How does an antibody grip a surface where oily side chains sit right beside charged ones? That is the problem posed by this site on S-adenosylmethionine tRNA ribosyltransferase from Bacteroidota. Its helices and loops offer leucines and aromatic rings to cover, along with acidic groups that need water or a polar partner.

Here is the target: MQHYEEIATTILSTATHRGAEKSTCPSEIARMLFPDNWRNHMQDVREVATDLHKKGSVVITQKGVPVDVEHMKGPVRIKISKIN

And here is our starting antibody Fv: VH: EVQLLESGGGLVQPGGSLRLSCAASGFTIDIVGMSWVRQAPGKGLEWVSSIFVVVGTTYYADSVKGRFTISRDNSKNTLYLQMNSLRAEDTAVYYCARLLEPPSPALGGSPVWGQGTTVTVSS VL: QAVLTQPASLSASPGASASLTCTLRSGISVGSSFIYWYQQKPGSPPQYLLRYYSDSSKQQGSGVPSRFSGSKDASANAGILLISGLQSEDEADYYCMIPLRYETVFGGGTKLTVL

Predicted structure:
Amino acid sequence: MQHYEEIATTILSTATHRGAEKSTCPSEIARMLFPDNWRNHMQDVREVATDLHKKGSVVITQKGVPVDVEHMKGPVRIKISKIN
Amino acid sequence: EVQLLESGGGLVQPGGSLRLSCAASGFTIDIVGMSWVRQAPGKGLEWVSSIFVVVGTTYYADSVKGRFTISRDNSKNTLYLQMNSLRAEDTAVYYCARLLEPPSPALGGSPVWGQGTTVTVSS
Amino acid sequence: QAVLTQPASLSASPGASASLTCTLRSGISVGSSFIYWYQQKPGSPPQYLLRYYSDSSKQQGSGVPSRFSGSKDASANAGILLISGLQSEDEADYYCMIPLRYETVFGGGTKLTVL
């Protein structure tokens, strides 16, 4: 993926700034980096978020509960992990 | 105030080893990618190594693979470069750097460089 | 083939403009690249100037004068650093940089002389 580091840094910085009790979402991240065509980058953002989740850096949720990232559909939120 | 402070440079014989340190302040080192960049006397900037955000995936320039190891200690907010099997062409000023910036200043701040530490590899 | 190519030197008069180019190797599109620019004066570490992706996705470094700006020339596959209203303190080495998936790449640098 061409923009992996930029996307990952933006997800982590945003989620960290929001703290463990607030969240961000893929469309917000895509609009920060690619405001002119952000819809075209949504899948890349979701894939990077999924990778960060699998590595324990973030938690992906729907309606406030962690989602099964292998079967997620529809809008999701991204929160910084509390594991430390 | 964001700062990077390198240490550990010096004079070493070919085949020797050095460990460089970079103490970071004003930000948390594990939420951004960190890099070592070197500059040989009278030459341009050469990227040496990076450690990726959070999980610490590492990347190396071909010229240093197998000889150099980048690492970090998040509890000390410190970046390291272990340099083994040193060669004369490794002679340079070594900079610790945060090379990327998030798209909003409110989220992280600007790219930042340390002052550098000098490594001289000579008999 | 170098990944990023910059001219080795450029001269311009005080008050004029300088256009510093950073040409990407074939196979890497400037249109999909985040381009970072750094200034380095003798005896000092590099200093961040700006990042440019598009007019709507760009960032000026803190304290960097607005006379420094970034753009792209798609037909030349190049990033551009424009310095307008040149001053003597702009005499420095200028490096472009792009982050790639498995590495970070610097251009060779351009020495700007203000005559």

The structures and binding outcomes are all predictions, with no measured affinities behind them. H: and L: mark the binder's heavy and light chains, each numbered sequentially; residues without a prefix belong to the target. Each mutant is built on, and compared with, the best design so far, which we call the template.

## Mutant 1

We begin with H:F52K and H:V55Y, and predicted binding is essentially unchanged. Both sit in CDR-H2. The phenylalanine lies against Y4, E5 and A8, whereas lysine concentrates on E5 and forms a salt bridge. Position H:55 trades K55 for S57. The charge pair may offset the lost packing, and we keep the template.

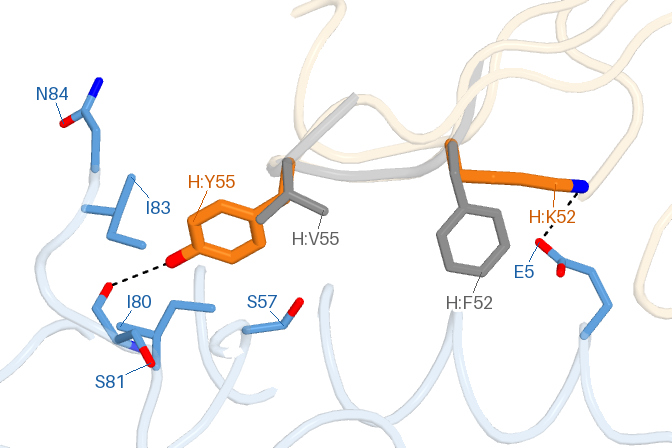
H:F52K and H:V55Y, with old side chains in gray, new ones in orange, and target residues including E5 and S57 in blue. These views use one predicted model apiece and draw its polar contacts as dashes; a bond that most other predictions lack is treated as absent in the text.

## Mutant 2

Combine H:I31V with L:F34Y, and the antibody is predicted to bind far worse. H:I31, in CDR-H1, only grazes S13 and T16, but L:F34, in CDR-L1, nestles among the target's H3, E6, L33 and F34. An added hydroxyl might fit poorly there, although the mutant cannot be placed reliably and either mutation could contribute.

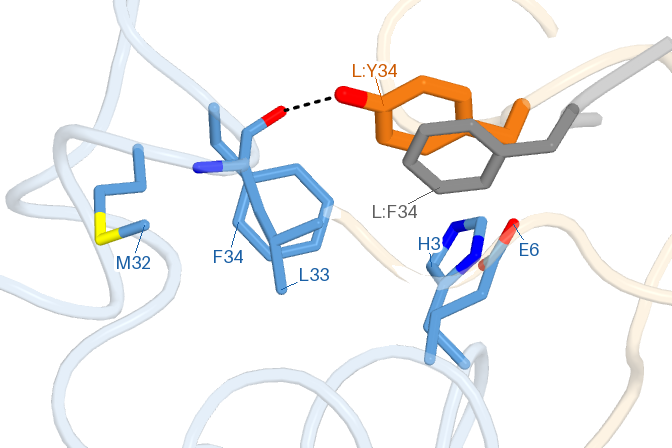
L:F34Y among target residues H3, E6, M32, L33 and F34.

## Mutant 3

With L:F34L and L:Y53L, predicted binding is sharply reduced. In the template, L:Y53 of CDR-L2 joins L:F34 against the target's H3 and F34. Leucine is hydrophobic too, but perhaps cannot replace flat rings in this aromatic cluster. We have no dependable structure of the mutant to check that idea.

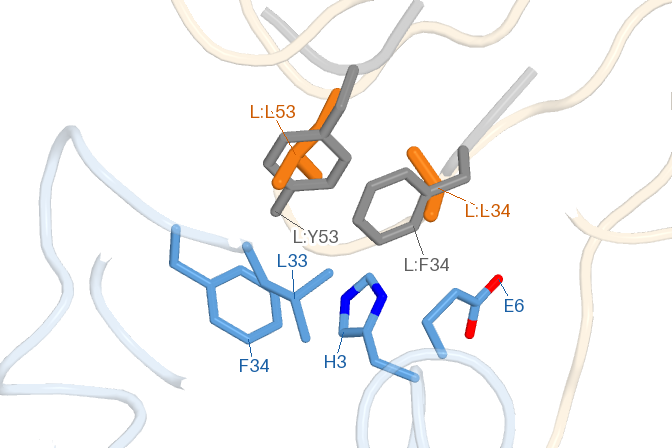
L:F34L and L:Y53L with target residues H3, E6, L33 and F34.

## Mutant 4

H:P103V, in CDR-H3, is predicted to be harmless. Proline covers T10, M32 and L33, and valine keeps the latter two. Elsewhere, L:R101 slips off Y4. Another small nonpolar side chain seems to serve this greasy patch about equally well, and the proline stays.

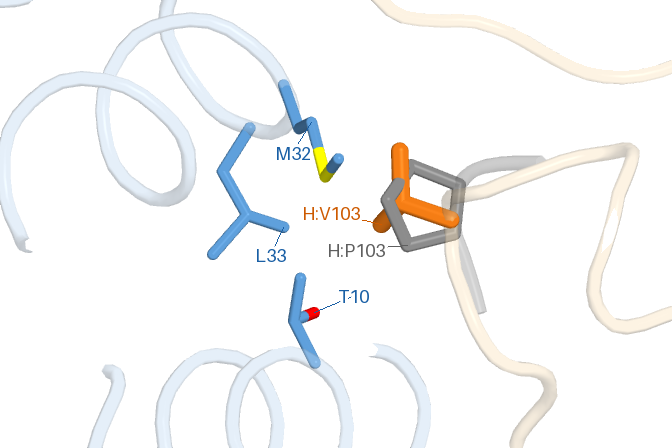
H:P103V beside target residues T10, M32 and L33.

## Mutant 5

Now take H:L100F with H:P103D: the pair is predicted to be very harmful. The original CDR-H3 leucine rests on E5, and the proline on T10, M32 and L33. No trustworthy arrangement emerges for the mutant. Burying aspartate's charge on that patch is plausibly costly, but the larger ring at H:100 could also be responsible.

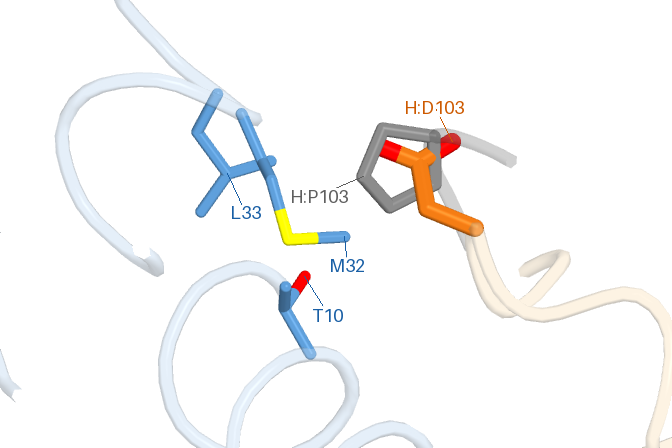
H:P103D with target residues T10, M32 and L33.

## Mutant 6

L:R101I, alone in CDR-L3, reduces predicted binding. Arginine lies against Y4, while isoleucine meets M1 instead. It is tempting to blame the missing Y4 contact, yet mutant 4 loses it without penalty. Arginine's length or charge may matter, but the contacts do not settle it.

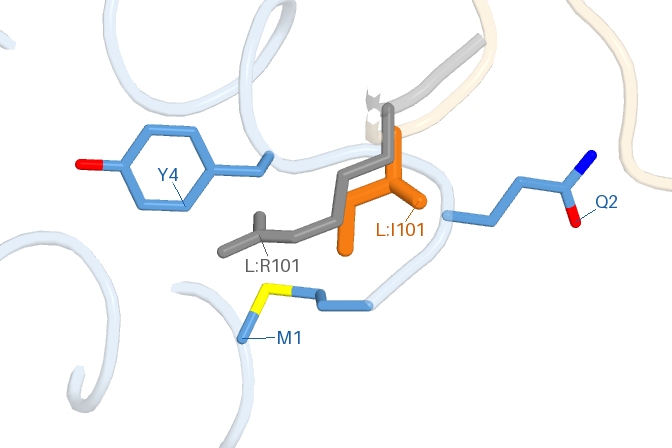
L:R101I near target residues M1, Q2 and Y4.

## Mutant 7

The mutant carrying L:F34Y and L:Y53F is predicted to bind much worse. Both rings that face the target's H3 and F34 survive; we have only added one hydroxyl and removed another. Even so, the binding geometry becomes uncertain. Sharing L:F34Y with mutant 2 makes that mutation a suspect, though neither mutant isolates it.

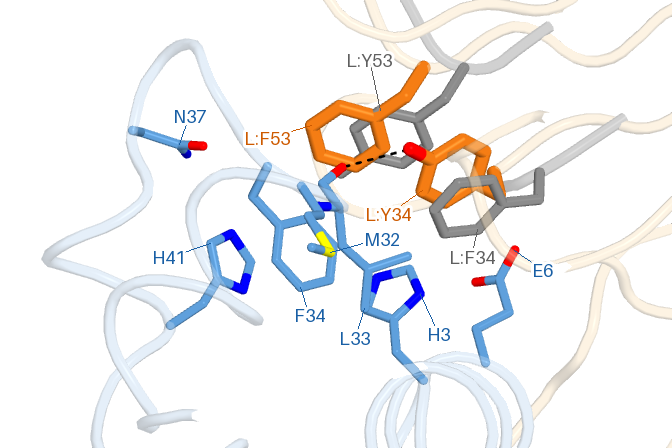
L:F34Y and L:Y53F with target residues including H3, E6, F34 and H41.

## Mutant 8

H:A106R leaves predicted binding about where it is. This CDR-H3 alanine just brushes H17, and the arginine mutant makes a backbone hydrogen bond there. Such a bond may do little more than replace one to water, so an extra contact need not be a gain. The template stands.

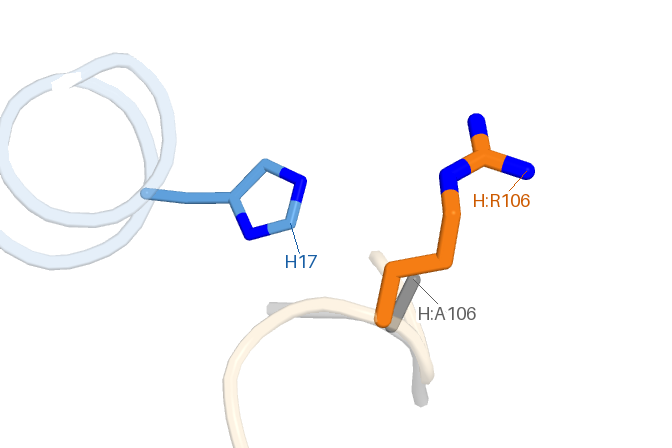
H:A106R next to target residue H17.

## Mutant 9

Put L:F34T together with L:R101K, and predicted binding is reduced. Threonine touches and hydrogen-bonds to E6, but gives up the ring's contacts with H3, L33 and F34. Lysine keeps Y4 and adds packing and a backbone hydrogen bond with M1. Meanwhile, L:Y53 gains a hydrogen bond to H41, and H:L107 leaves H17. The new polar contacts apparently fail to repay the lost packing.

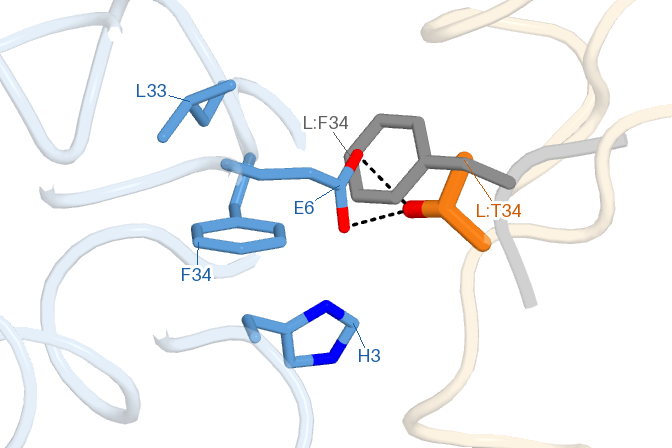
L:F34T with target residues H3, E6, L33 and F34.

## Mutant 10

L:S32Q and L:F34N, both in CDR-L1, are predicted to be harmful together. The serine hydrogen-bonds to Q2 and makes a backbone bond with H3, beside the phenylalanine's cluster. Glutamine may be too long for that spot, and asparagine too polar to cover L33 and F34. Both are guesses, since the mutant's placement is unclear.

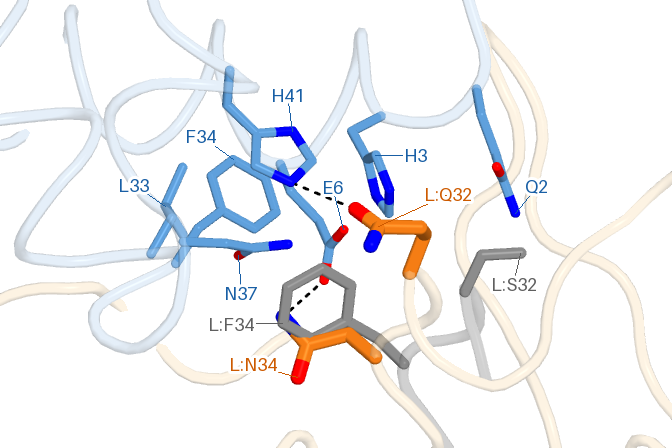
L:S32Q and L:F34N with target residues including Q2, H3, E6 and F34.

## Mutant 11

With H:V54I and L:P99V, predicted binding is improved. In CDR-H2, valine has no lasting contact, while the longer isoleucine just reaches S57 and I80. In CDR-L3, replacing proline shifts the contact from E6 to E5, and L:Y102 takes over Y4 from L:R101. Extra reach, a resettled loop, or both could account for the gain. This pair enters the template.

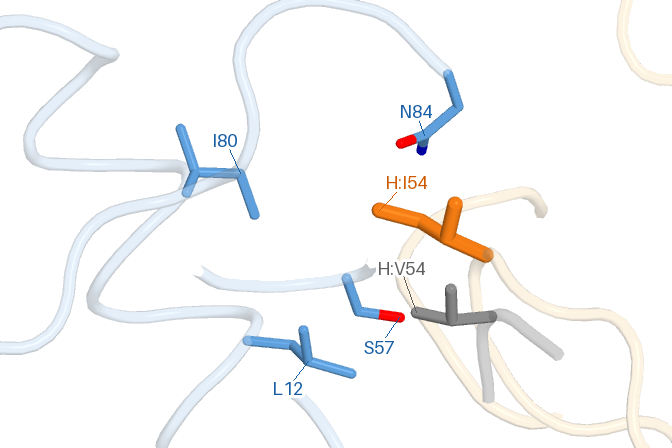
H:V54I with target residues L12, S57, I80 and N84.

## Mutant 12

On this template, L:F34L plus L:Y53F greatly reduces predicted binding. Before mutation, L:F34 still sits among H3, E6, L33 and F34, and L:Y53 leans on the target's F34. Afterward, there is no reliable model of the complex. As with mutant 3, leucine may fill the site poorly, here even with a ring retained at L:53.

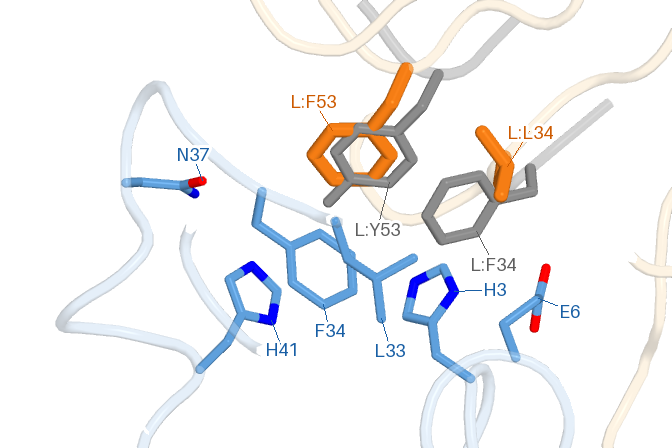
L:F34L and L:Y53F with target residues including H3, E6, L33 and F34.

## Mutant 13

Next come H:F52I and H:E101P, and this mutant is predicted to bind far better. The template's H:F52 rests only on E5, whereas isoleucine meets both Y4 and E5. In CDR-H3, glutamate has no steady partner, and proline lightly touches T9.

Those are small contact changes for so large an effect. Proline may stiffen the loop, and removing a negative charge may help against a helix bearing E5 and E6. We cannot divide the credit, and both mutations carry forward.

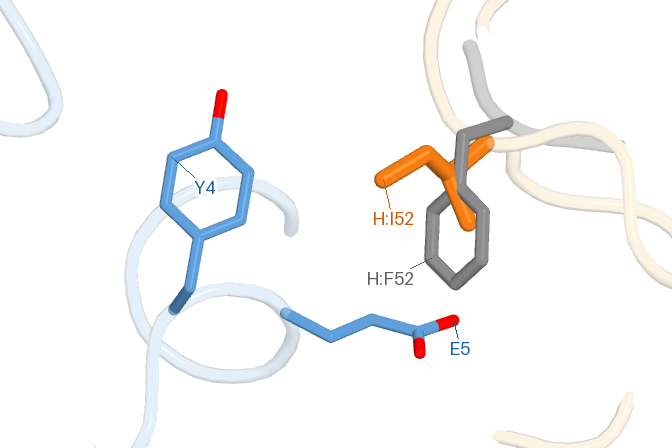
H:F52I beside target residues Y4 and E5.

## Mutant 14

The framework mutation L:R51W is predicted to be harmless. Arginine skims L33, and tryptophan finds no consistent contact. H:P102 gains packing against S13, and H:P103 against L33, without a net benefit. Position L:51 looks peripheral, and we keep its arginine.

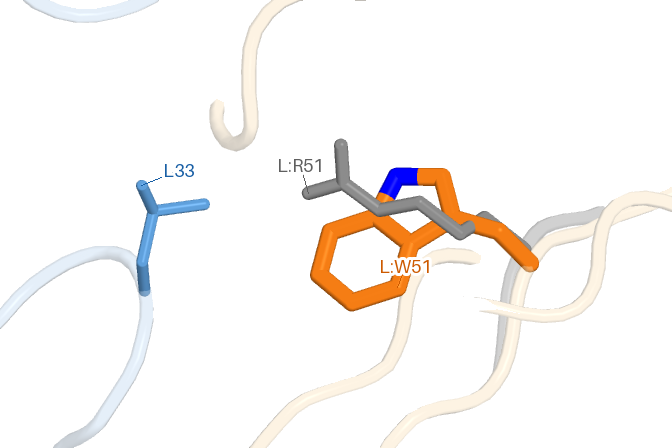
L:R51W with target residue L33.

## Mutant 15

H:G33L, in CDR-H1, is predicted to be helpful. Glycine makes no stable contact, while leucine reaches the edges of E5 and T9. Around it, H:Y59 gains a hydrogen bond to E5, H:I52 and H:L100 release E5, and H:P103 releases M32. The benefit belongs to this single mutation, though it may act through that rearrangement more than through direct packing. It joins the template.

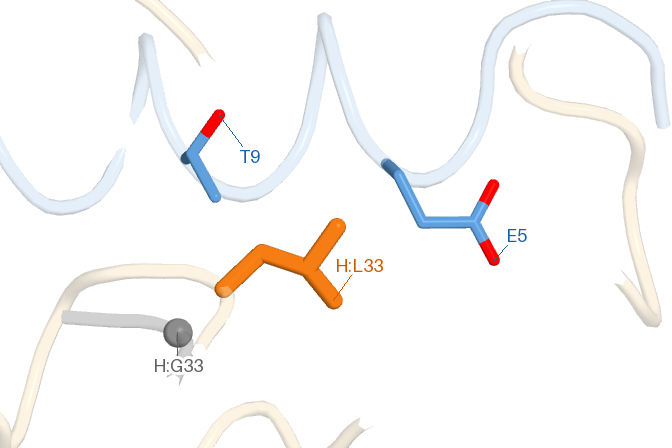
H:G33L near target residues E5 and T9.

## Mutant 16

Pair H:D30L with H:Y59L, and predicted binding is about the same. Position H:30, in CDR-H1, engages the target in neither form. In CDR-H2, leucine loses tyrosine's hydrogen bond and only grazes E5. However, H:L33 and H:L100 settle onto E5, and H:I52 onto Y4, so packing may compensate. The template stays as it is.

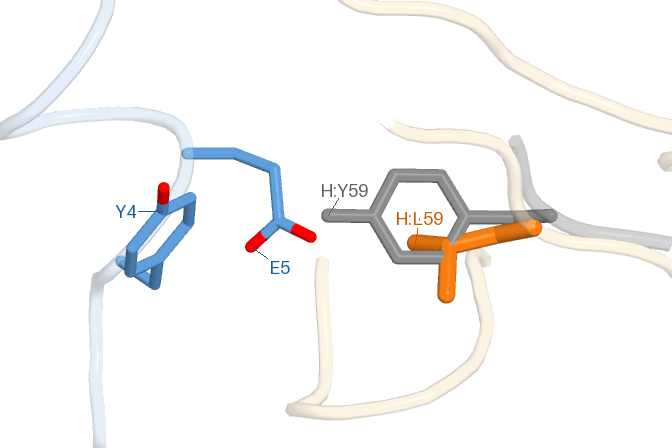
H:Y59L with target residues Y4 and E5.

## What this target wants

The best design is mutant 15, which carries H:G33L, H:F52I, H:V54I, H:E101P and L:P99V. It is predicted to bind far better than the start, with a confidently modelled interface.

Here is its sequence: VH: EVQLLESGGGLVQPGGSLRLSCAASGFTIDIVLMSWVRQAPGKGLEWVSSIIVIVGTTYYADSVKGRFTISRDNSKNTLYLQMNSLRAEDTAVYYCARLLPPPSPALGGSPVWGQGTTVTVSS VL: QAVLTQPASLSASPGASASLTCTLRSGISVGSSFIYWYQQKPGSPPQYLLRYYSDSSKQQGSGVPSRFSGSKDASANAGILLISGLQSEDEADYYCMIVLRYETVFGGGTKLTVL

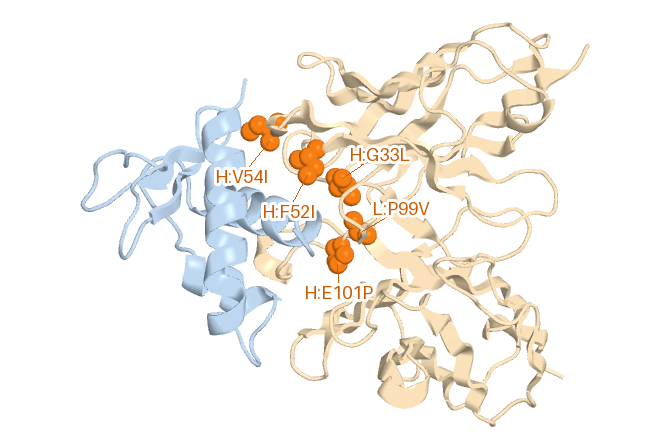
The final complex, with the target in pale blue, the binder in pale orange, and side chains that differ from the start as orange spheres.

The predictions favor, first, keeping phenylalanine at L:34, against H3, E6, L33 and F34, with L:Y53 alongside. Every mutant that puts tyrosine, leucine, threonine or asparagine at L:34 is predicted to bind worse, although each carries a second mutation. Polar side chains surround this cluster in the final model: L:S32 hydrogen-bonds to Q2 and H3, L:Y36 to E6, L:S54 and L:S56 to D36, and L:S57 to the backbone of L33.

Second, they favor aliphatic side chains along the helical face. H:I31 covers L12, S13 and T16; H:I54 meets L12, S57 and I83; H:L107 lies on S13, T14 and H17; and L:V99 rests on E5. Leucine is preferred to glycine at H:33, and H:I52 with H:P101 gives the largest predicted gain. At H:103, either proline or valine serves. H:V55 and H:T57 engage K55, while the hydrogen bond from H:Y59 to E5 appears replaceable.

Finally, the predictions argue against isoleucine in place of L:R101, against combining a ring at H:100 with an acid at H:103, and against trading the light chain's aromatic packing for extra hydrogen bonds.